# Nanobody substitutions against a KTSC domain-containing protein

The target was a KTSC domain-containing protein from Hyphomicrobiales.

Target sequence: MAAKSLVESRRAEGKCEEVLIHVRFSPNGLVNTIDKCPEKLSAQDWFYHLCYAAPRHYQVFAGGRGVFRMQRSYFEAILSQNPS

Starting nanobody (VHH), numbered sequentially along the chain: QVQLQESGGGLVQAGGSLRLSCAASGNVVSIIEMGWYRQAPGKERELVASILGITRTNYADSVKGRFTISRDNAKNTVYLQMNSLKPEDTAVYYCAAASLARWLLSSLGDDSFNYWGQGTQVTVSS

Predicted complex (target, then binder):
């Protein structure tokens, strides 16, 4: 029990290897909500940036919804983990 | 890291046109904003134009209606189309870029650009 549990806890548990950013649009076509939007950036500007930075990672769903799905390391590159 | 390389500068007669290009390489997906600054001898560097994403542009009053900034994300390149050039536009023009992280840390109204090109000379003869 303990030894197998310790091995399992050594993996990068608690952090999904994929990051999901859900988008929902208002009927007028503008972004209504979008996940993980930085405070200083409008929801629409965040969506546009992700379209630029991760164009092949976007999936469209019915009902004015979409999702950006990417590896965590890719999302971290977008965020620039080293702000100088 | 991001590297910026300007091109397109030169000598042009007053009233003429030039197009400057700035190609970005490296971690380009981190770049939220790009822009052009200029510096004439003995003067402070000043913002000419900037573009946040691909649609939100800002221009210095002295260049509005004459200069146009645009961004081609497929080529990771920003352009400055300069029309109706005047001798007072003579300067070294610098490409600049802001990473998302740096942009988020900037105070309102502060310059957020943390990557800079080497500059390209534009000389407008009378």
């Amino acid at each position: 029990m303990a030894a197998k549990s310790l091995v399992e806890s050594r993996r990068a548990e608690g952090k999904c290897e994929e990051v999901l950013i859900h988008v929902r649009f208002s009927p007028n076509g503008l972004v209504n909500t979008i996940d993980k939007c930085p405070e200083k950036l409008s929801a629409q500007d965040w969506f546009y940036h992700l379209c630029y930075a991760a164009p092949r990672h976007y999936q469209v769903f019915a009902g004015g919804r979409g999702v950006f799905r990417m590896q965590r390391s890719y999302f971290e590159a977008i965020l620039s983990q080293n702000p100088s | 890291q991001v590297q910026l390389q300007e091109s397109g500068g030169g000598l042009v007669q007053a009233g003429g046109s030039l197009r400057l290009s700035c190609a970005a390489s490296g971690n380009v997906v981190s770049i939220i904003e790009m822009g052009w600054y200029r510096q004439a001898p003995g003067k402070e560097r000043e913002l000419v134009a900037s573009i946040l994403g691909i649609t939100r542009t800002n221009y210095a009053d002295s260049v509005k209606g004459r200069f146009t900034i645009s961004r081609d994300n497929a080529k990771n390149t920003v352009y400055l189309q300069m029309n109706s050039l005047k001798p007072e536009d003579t300067a070294v023009y610098y490409c600049a870029a802001a990473s998302l992280a740096r942009w988020l840390l900037s105070s309102l109204g502060d310059d957020s650009f943390n990557y800079w090109g080497q500059g390209t000379q534009v000389t407008v003869s009378s």

Every structure and outcome below was predicted computationally rather than measured.

## S30E/L105P/S106N

With S30E/L105P/S106N swapped in, the nanobody ended up a weaker predicted binder than the starting design. In CDR1, E30 stayed against target S80 and added a hydrogen bond to it. In CDR3, position 105 had no steady target contact as leucine or proline, while N106 lost the backbone hydrogen bond that serine had made to target K40. Binder V28 also lost its backbone hydrogen bond to target Y52. These losses may have outweighed the new bond, and the starting design remained the current lead.

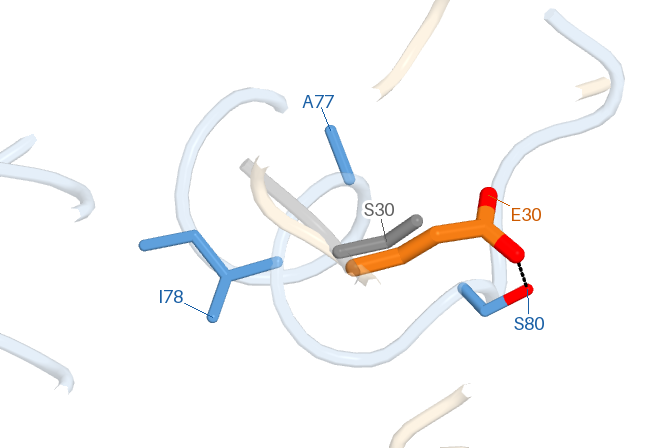
S30E near target A77, I78 and S80, with the old side chain in gray, the new one in orange and target residues in blue. These views use one predicted model apiece and draw its polar contacts as dashes; only those that persist from model to model count as bonds in the text.

## V29I/T55Y

The predicted effect of V29I/T55Y was improved target engagement. In CDR1, I29 kept valine's backbone hydrogen bond to target H49 and its packing against target A53 and I78, and also reached target Y74 and A77. In CDR2, where threonine had made no steady contact, Y55 hydrogen-bonded to target D45 and rested against target Y48.

The extra methyl group plausibly filled out a hydrophobic patch, while tyrosine offered a hydroxyl to an acid and a ring to an aromatic neighbour. Neither substitution was tested alone, and both were carried forward.

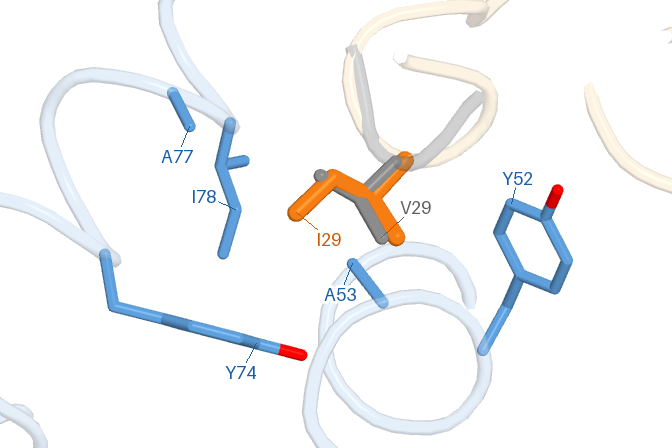
V29I among target Y52, A53, Y74, A77 and I78.

## I29L/I32V/S99G

In short, I29L/I32V/S99G gave far worse predicted binding than the current lead. Beforehand, binder I29 had occupied the hydrophobic patch, I32 had lain against target L41 and H49, and S99 in CDR3 had grazed target S80. The mutant could not be placed reliably on the target, so its contacts were unknown. Reshaping CDR1's hydrophobic side chains while loosening CDR3 with glycine may have been too much at once.

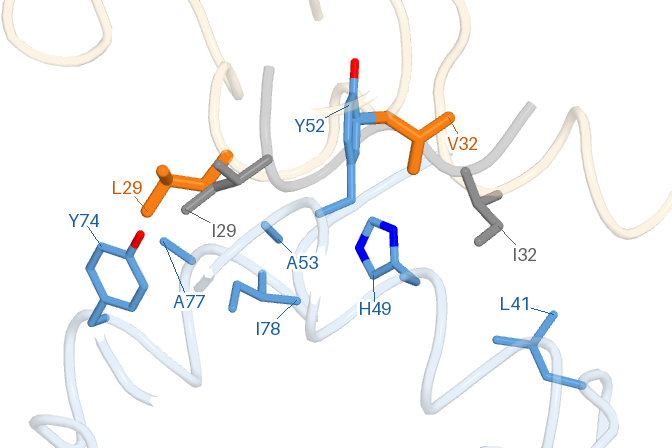
I29L and I32V with target L41, H49, Y52, A53, Y74, A77 and I78.

## I29L/S30G

For I29L/S30G, the computed change in binding was a decrease. L29 still touched target Y74 and A77, but lost target A53 and I78 and the backbone hydrogen bond to target H49. G30 made backbone hydrogen bonds to target A77 and S80, which serine had only brushed in the current lead. Elsewhere, binder I54 and R71 engaged target Y52, but hydrogen bonds from binder N27, V28 and Y55 disappeared. Leucine branches farther from the backbone than isoleucine and may have fitted the patch less well, although glycine could also have shifted the loop.

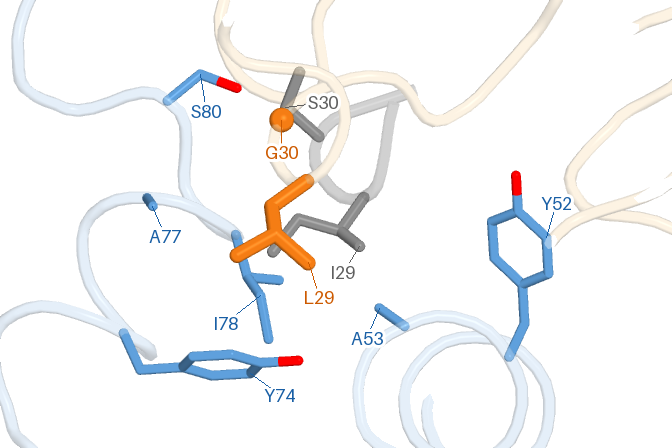
I29L and S30G with target Y52, A53, Y74, A77, I78 and S80.

## W103D

With W103D in CDR3, the nanobody was predicted to be a far poorer binder than the current lead. Tryptophan had lain against target K40 and L41, whereas aspartate made no steady contact, and neighbouring binder L104 lost its packing on target P38. An acid might seem a natural partner for lysine, but no salt bridge appeared. This site probably needed a broad side chain to cover the leucine and the lysine's hydrocarbon stem.

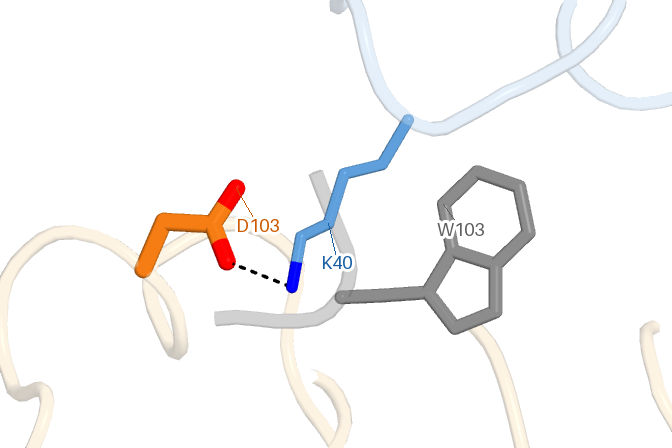
W103D beside target K40, with the old binder laid onto the new pose.

## V28S/S107N

V28S/S107N was a large loss for predicted binding. S28 in CDR1 retained valine's backbone hydrogen bond to target Y52, and position 107 in CDR3 had no lasting contact before or after. The contacts did not explain the result.

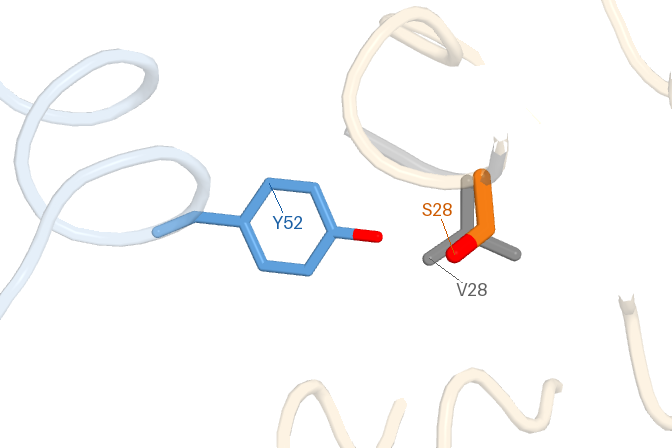
V28S beside target Y52.

## I29F/S30V/I32L

Swapping in I29F/S30V/I32L left a weaker predicted binder than the current lead. F29 lay against target A53, A77 and I78, but lost target Y74 and the backbone hydrogen bond to target H49. V30 only skimmed the surface, and L32 kept target H49 while releasing target L41. Binder N27 also lost its hydrogen bond to the backbone of target A77. All the new side chains were hydrophobic, which suggested that CDR1 needed a particular shape as well as nonpolar surface.

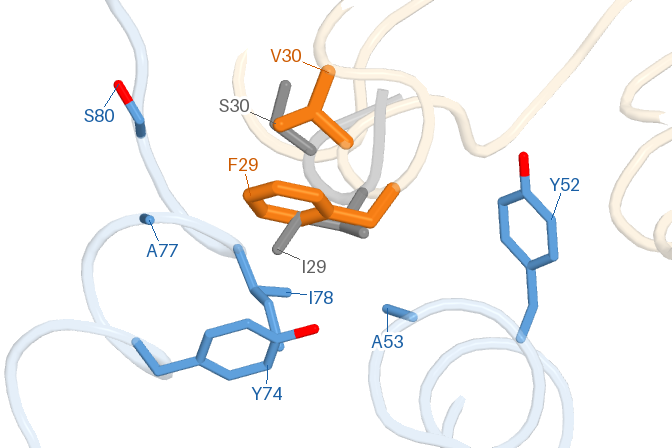
I29F and S30V with target Y52, A53, Y74, A77, I78 and S80.

## S30V/S106P

Modelled target engagement was greatly reduced by S30V/S106P. V30 settled against target S80 more closely than serine had, but binder N27 again lost its bond to target A77. P106 gave up the backbone hydrogen bond to target K40. Proline lacks an amide hydrogen and restricts the backbone, so it may have disturbed this part of CDR3, though its effect could not be separated from valine's.

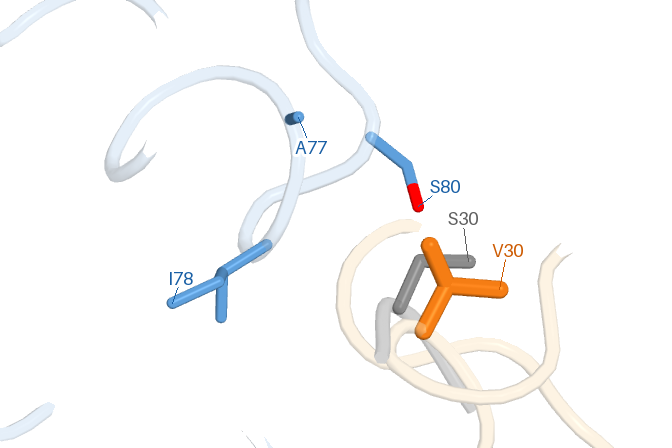
S30V near target A77, I78 and S80.

## I31L

The short version for I31L was little or no predicted change in binding. Isoleucine and leucine alike made only glancing contact with target H49 and Y52, although adjacent binder S30 gained packing against target S80. This CDR1 position seemed peripheral enough to accept a similar side chain. The substitution was not carried forward.

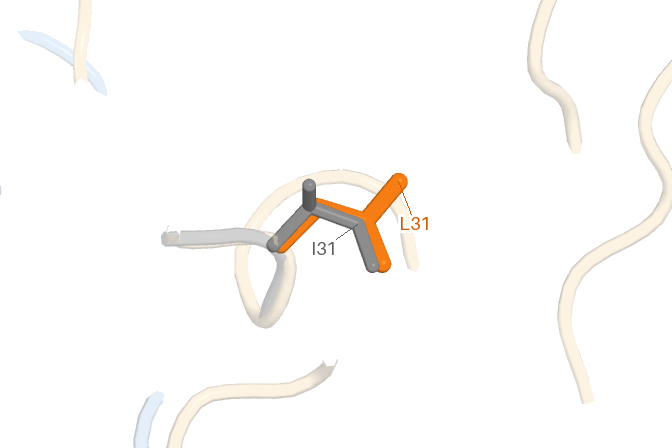
I31L, with no target residue close enough to be drawn.

## S30N/R56H/A101G

Computed binding decreased with S30N/R56H/A101G. Positions 30 and 101 had hardly engaged the target. Now N30 touched target I78 and hydrogen-bonded to target S80, while G101 paired its backbone with that of target L79 and S80. In CDR2, however, H56 made a hydrogen bond to target D45 in place of arginine's salt bridge and packing, and binder N27 lost its bond to target A77. Histidine is shorter and mostly uncharged, so the lost charge pair may have cost more than the new bonds returned.

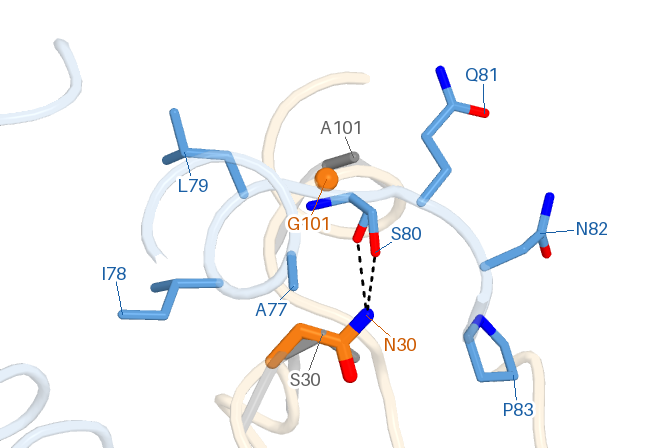
S30N and A101G along the target stretch from A77 to P83.

## S30V/I31L/A101I

Carrying S30V/I31L/A101I, the nanobody was expected to bind far more poorly than the current lead. Formerly marginal positions all gained contacts: V30 with target H49, A53 and Q81, L31 with target Q81, and I101 with target L79 and S80. Meanwhile, binder N27, V28 and I29 lost their hydrogen bonds to target A77, Y52 and H49, respectively. The new contacts apparently came at the price of unseating CDR1. Since I31L alone had been neutral, the other substitutions or the combination were the likelier cause.

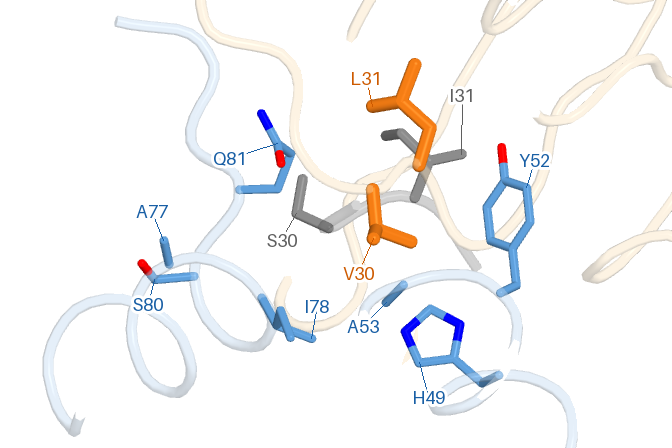
S30V and I31L with target H49, Y52, A53, A77, I78, S80 and Q81.

## S30F/S99Y

S30F/S99Y was a heavy loss for modelled binding. Both serines had lightly touched target S80, with S30 also skirting target A77 and I78. The mutant yielded no dependable bound arrangement. Aromatic rings arriving from CDR1 and CDR3 may have crowded the same target loop, but there were no reliable contacts to confirm this.

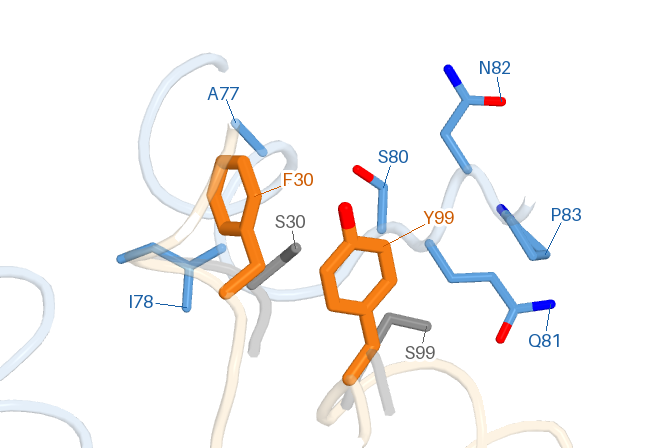
S30F and S99Y with target A77, I78, S80, Q81, N82 and P83.

## S99N/W103Y/L105S

Once S99N/W103Y/L105S was swapped in, the nanobody ended up a stronger predicted binder than the current lead. N99 packed against target S80, which serine had scarcely reached. Y103 kept tryptophan's contact with target L41 and made a backbone hydrogen bond to target K40 instead of packing against it. S105 brushed target K40, where leucine had had no steady partner.

Modest growth at 99, a retained aromatic ring at 103 and a polar residue replacing an unengaged leucine could each have helped. All three substitutions joined the current lead.

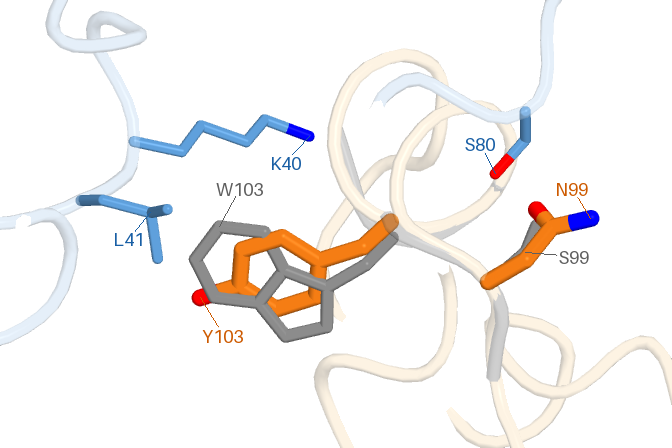
W103Y and S99N with target K40, L41 and S80.

## I29Y/L100H/Y103I

The effect of I29Y/L100H/Y103I was sharply reduced predicted engagement. In the current lead, I29 had contacted target A53, Y74 and I78, L100 in CDR3 had nestled against target W46 and L79, and Y103 had covered target L41. No trustworthy pose emerged for the mutant. Polar rings at aliphatic sites, together with removal of the ring at 103, plausibly disrupted hydrophobic packing across both loops.

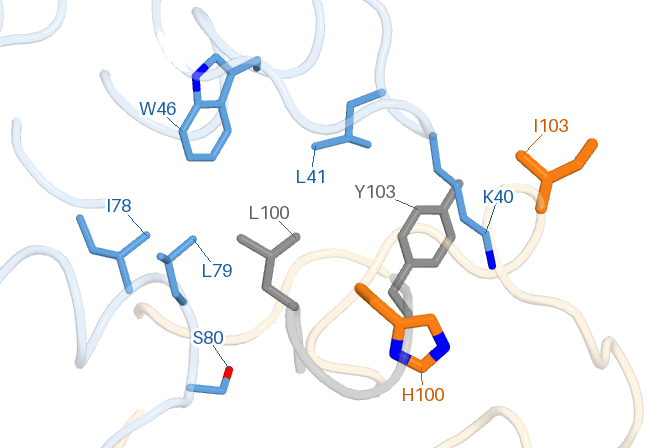
L100H and Y103I with target K40, L41, W46, I78, L79 and S80, the mutant laid onto the earlier design's pose.

## G53A

For G53A, the computed change in binding was an increase. Glycine at this CDR2 position had made no steady contact, whereas the alanine packed against target D45. Its neighbours also gained packing, binder I54 against target Y48 and Y52, and binder Y55 against target D45, although binder V28 lost its backbone hydrogen bond to target Y52. The methyl group may have filled a small gap and steadied CDR2 along the target helix. G53A was carried forward.

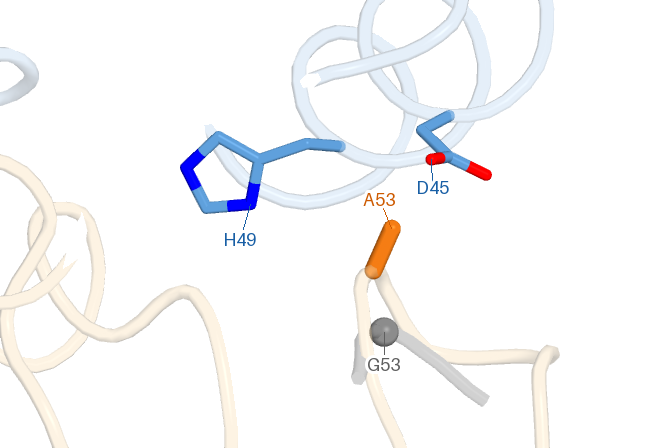
Binder G53A beside target D45 and H49.

## A53L/R56L

A53L/R56L in the binder made it a far poorer predicted partner than the current lead. L53 kept alanine's contact with target D45 and reached target H49, but L56 lost the salt bridge and merely grazed target D45. The packing that binder I54 and Y55 had gained with G53A also vanished. Leucine at 53 may have pushed the loop outward, while leucine at 56 left the target's acid without its positive partner.

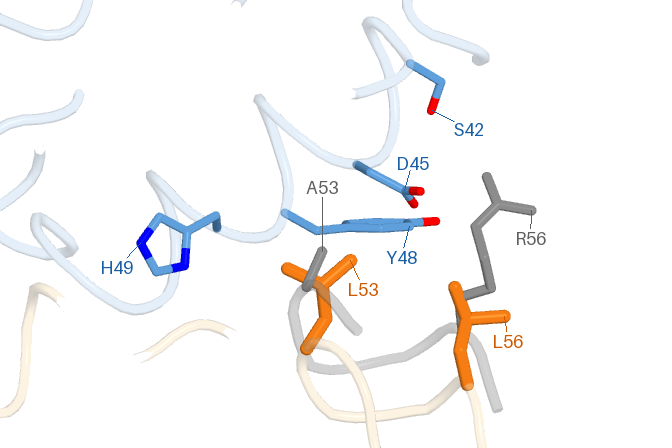
Binder A53L and R56L with target S42, D45, Y48 and H49.

## I29A/L100W/L104Y

I29A/L100W/L104Y was a major loss for expected binding. Binder I29 had filled the patch around target I78, L100 had met target W46 and L79, and L104 had lain across target P38 and K40. The mutant's placement was too uncertain to assign contacts. Alanine may have left a cavity while the larger aromatics overfilled sites suited to leucine, but no single cause was isolated.

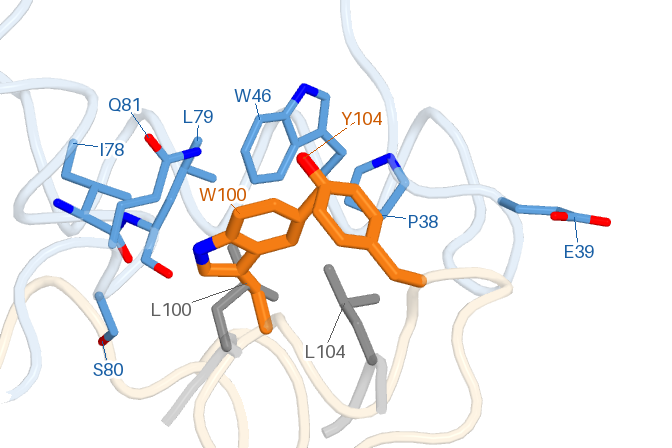
L100W and L104Y with target P38, E39, W46, I78, L79, S80 and Q81.

## I32V/A101W

With I32V/A101W swapped in, the nanobody was predicted to bind about as well as the current lead. The shorter V32 kept target H49 but lost target L41. W101 reached target P83, whereas alanine had only skimmed target L79 and S80. Around target K40, binder Y103 gained packing and a backbone hydrogen bond, while binder L104 lost packing and S106 lost its backbone bond. Gains and losses seemed to balance, and neither substitution was kept.

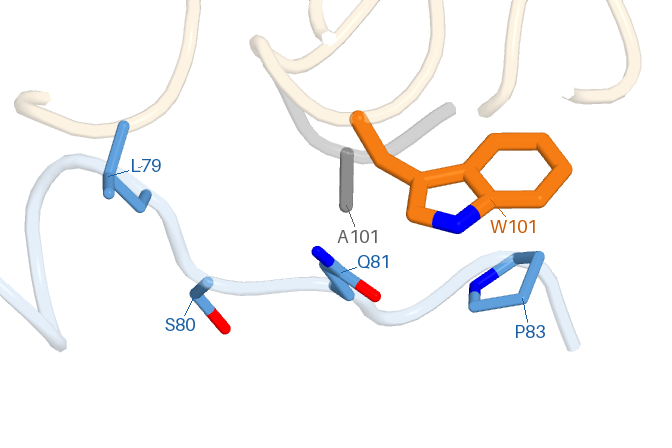
A101W near target L79, S80, Q81 and P83.

## Y55K/L100S

Predicted target engagement fell steeply with Y55K/L100S. Binder Y55 had hydrogen-bonded to target D45 and packed against it and target Y48, while L100 had covered target W46 and L79. The mutant had no convincing docked arrangement. Lysine could in principle have paired with the acid, but it lacked tyrosine's flat ring, and serine offered little of leucine's nonpolar surface. Lost packing at either site was a plausible cause.

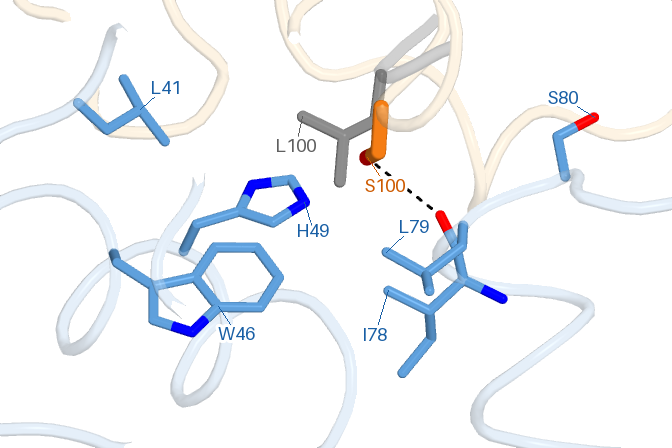
L100S with target L41, W46, H49, I78, L79 and S80.

## The final design

The best design combined V29I/G53A/T55Y/S99N/W103Y/L105S. It was predicted to bind far better than the starting nanobody, and its interface was modelled with confidence.

Final sequence: QVQLQESGGGLVQAGGSLRLSCAASGNVISIIEMGWYRQAPGKERELVASILAIYRTNYADSVKGRFTISRDNAKNTVYLQMNSLKPEDTAVYYCAAANLARYLSSSLGDDSFNYWGQGTQVTVSS

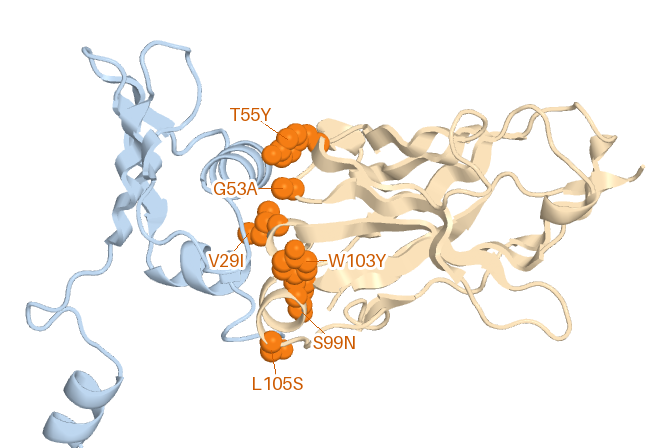
The whole final complex, with the target in pale blue, the binder in pale orange and side chains that differ from the start as orange spheres.

## What this target wanted from a binder

The predictions favored medium-sized hydrophobic side chains on the target's nonpolar patches: binder I29 against target A53, Y74 and I78, binder L100 against target W46 and L79, and binder L104 against target P38 and K40. Target L41 was covered by binder I32 and an aromatic residue at 103, with tyrosine in the best design.

Along the target helix bearing D45, Y48 and Y52, they favored a CDR2 with a small alanine at 53, isoleucine at 54, tyrosine at 55 and a salt-bridging arginine at 56. Binder framework residues R71, N73 and N76 also engaged target Y52. Beside target S80, the preferred binder residues were small and polar, S30 and N99. Only G53A was shown to improve predicted binding on its own.

The clearest thing the predictions disfavored was aspartate at binder position 103. Every mutant that replaced binder I29, S30, R56 or L100 also fared worse, though always with other substitutions present. So did every mutant that lost the hydrogen bond from binder N27 to target A77. I31L and I32V/A101W were tolerated without benefit. Overall, the predictions favored added contact that left CDR1 seated and preserved the hydrophobic packing and the salt bridge to target D45.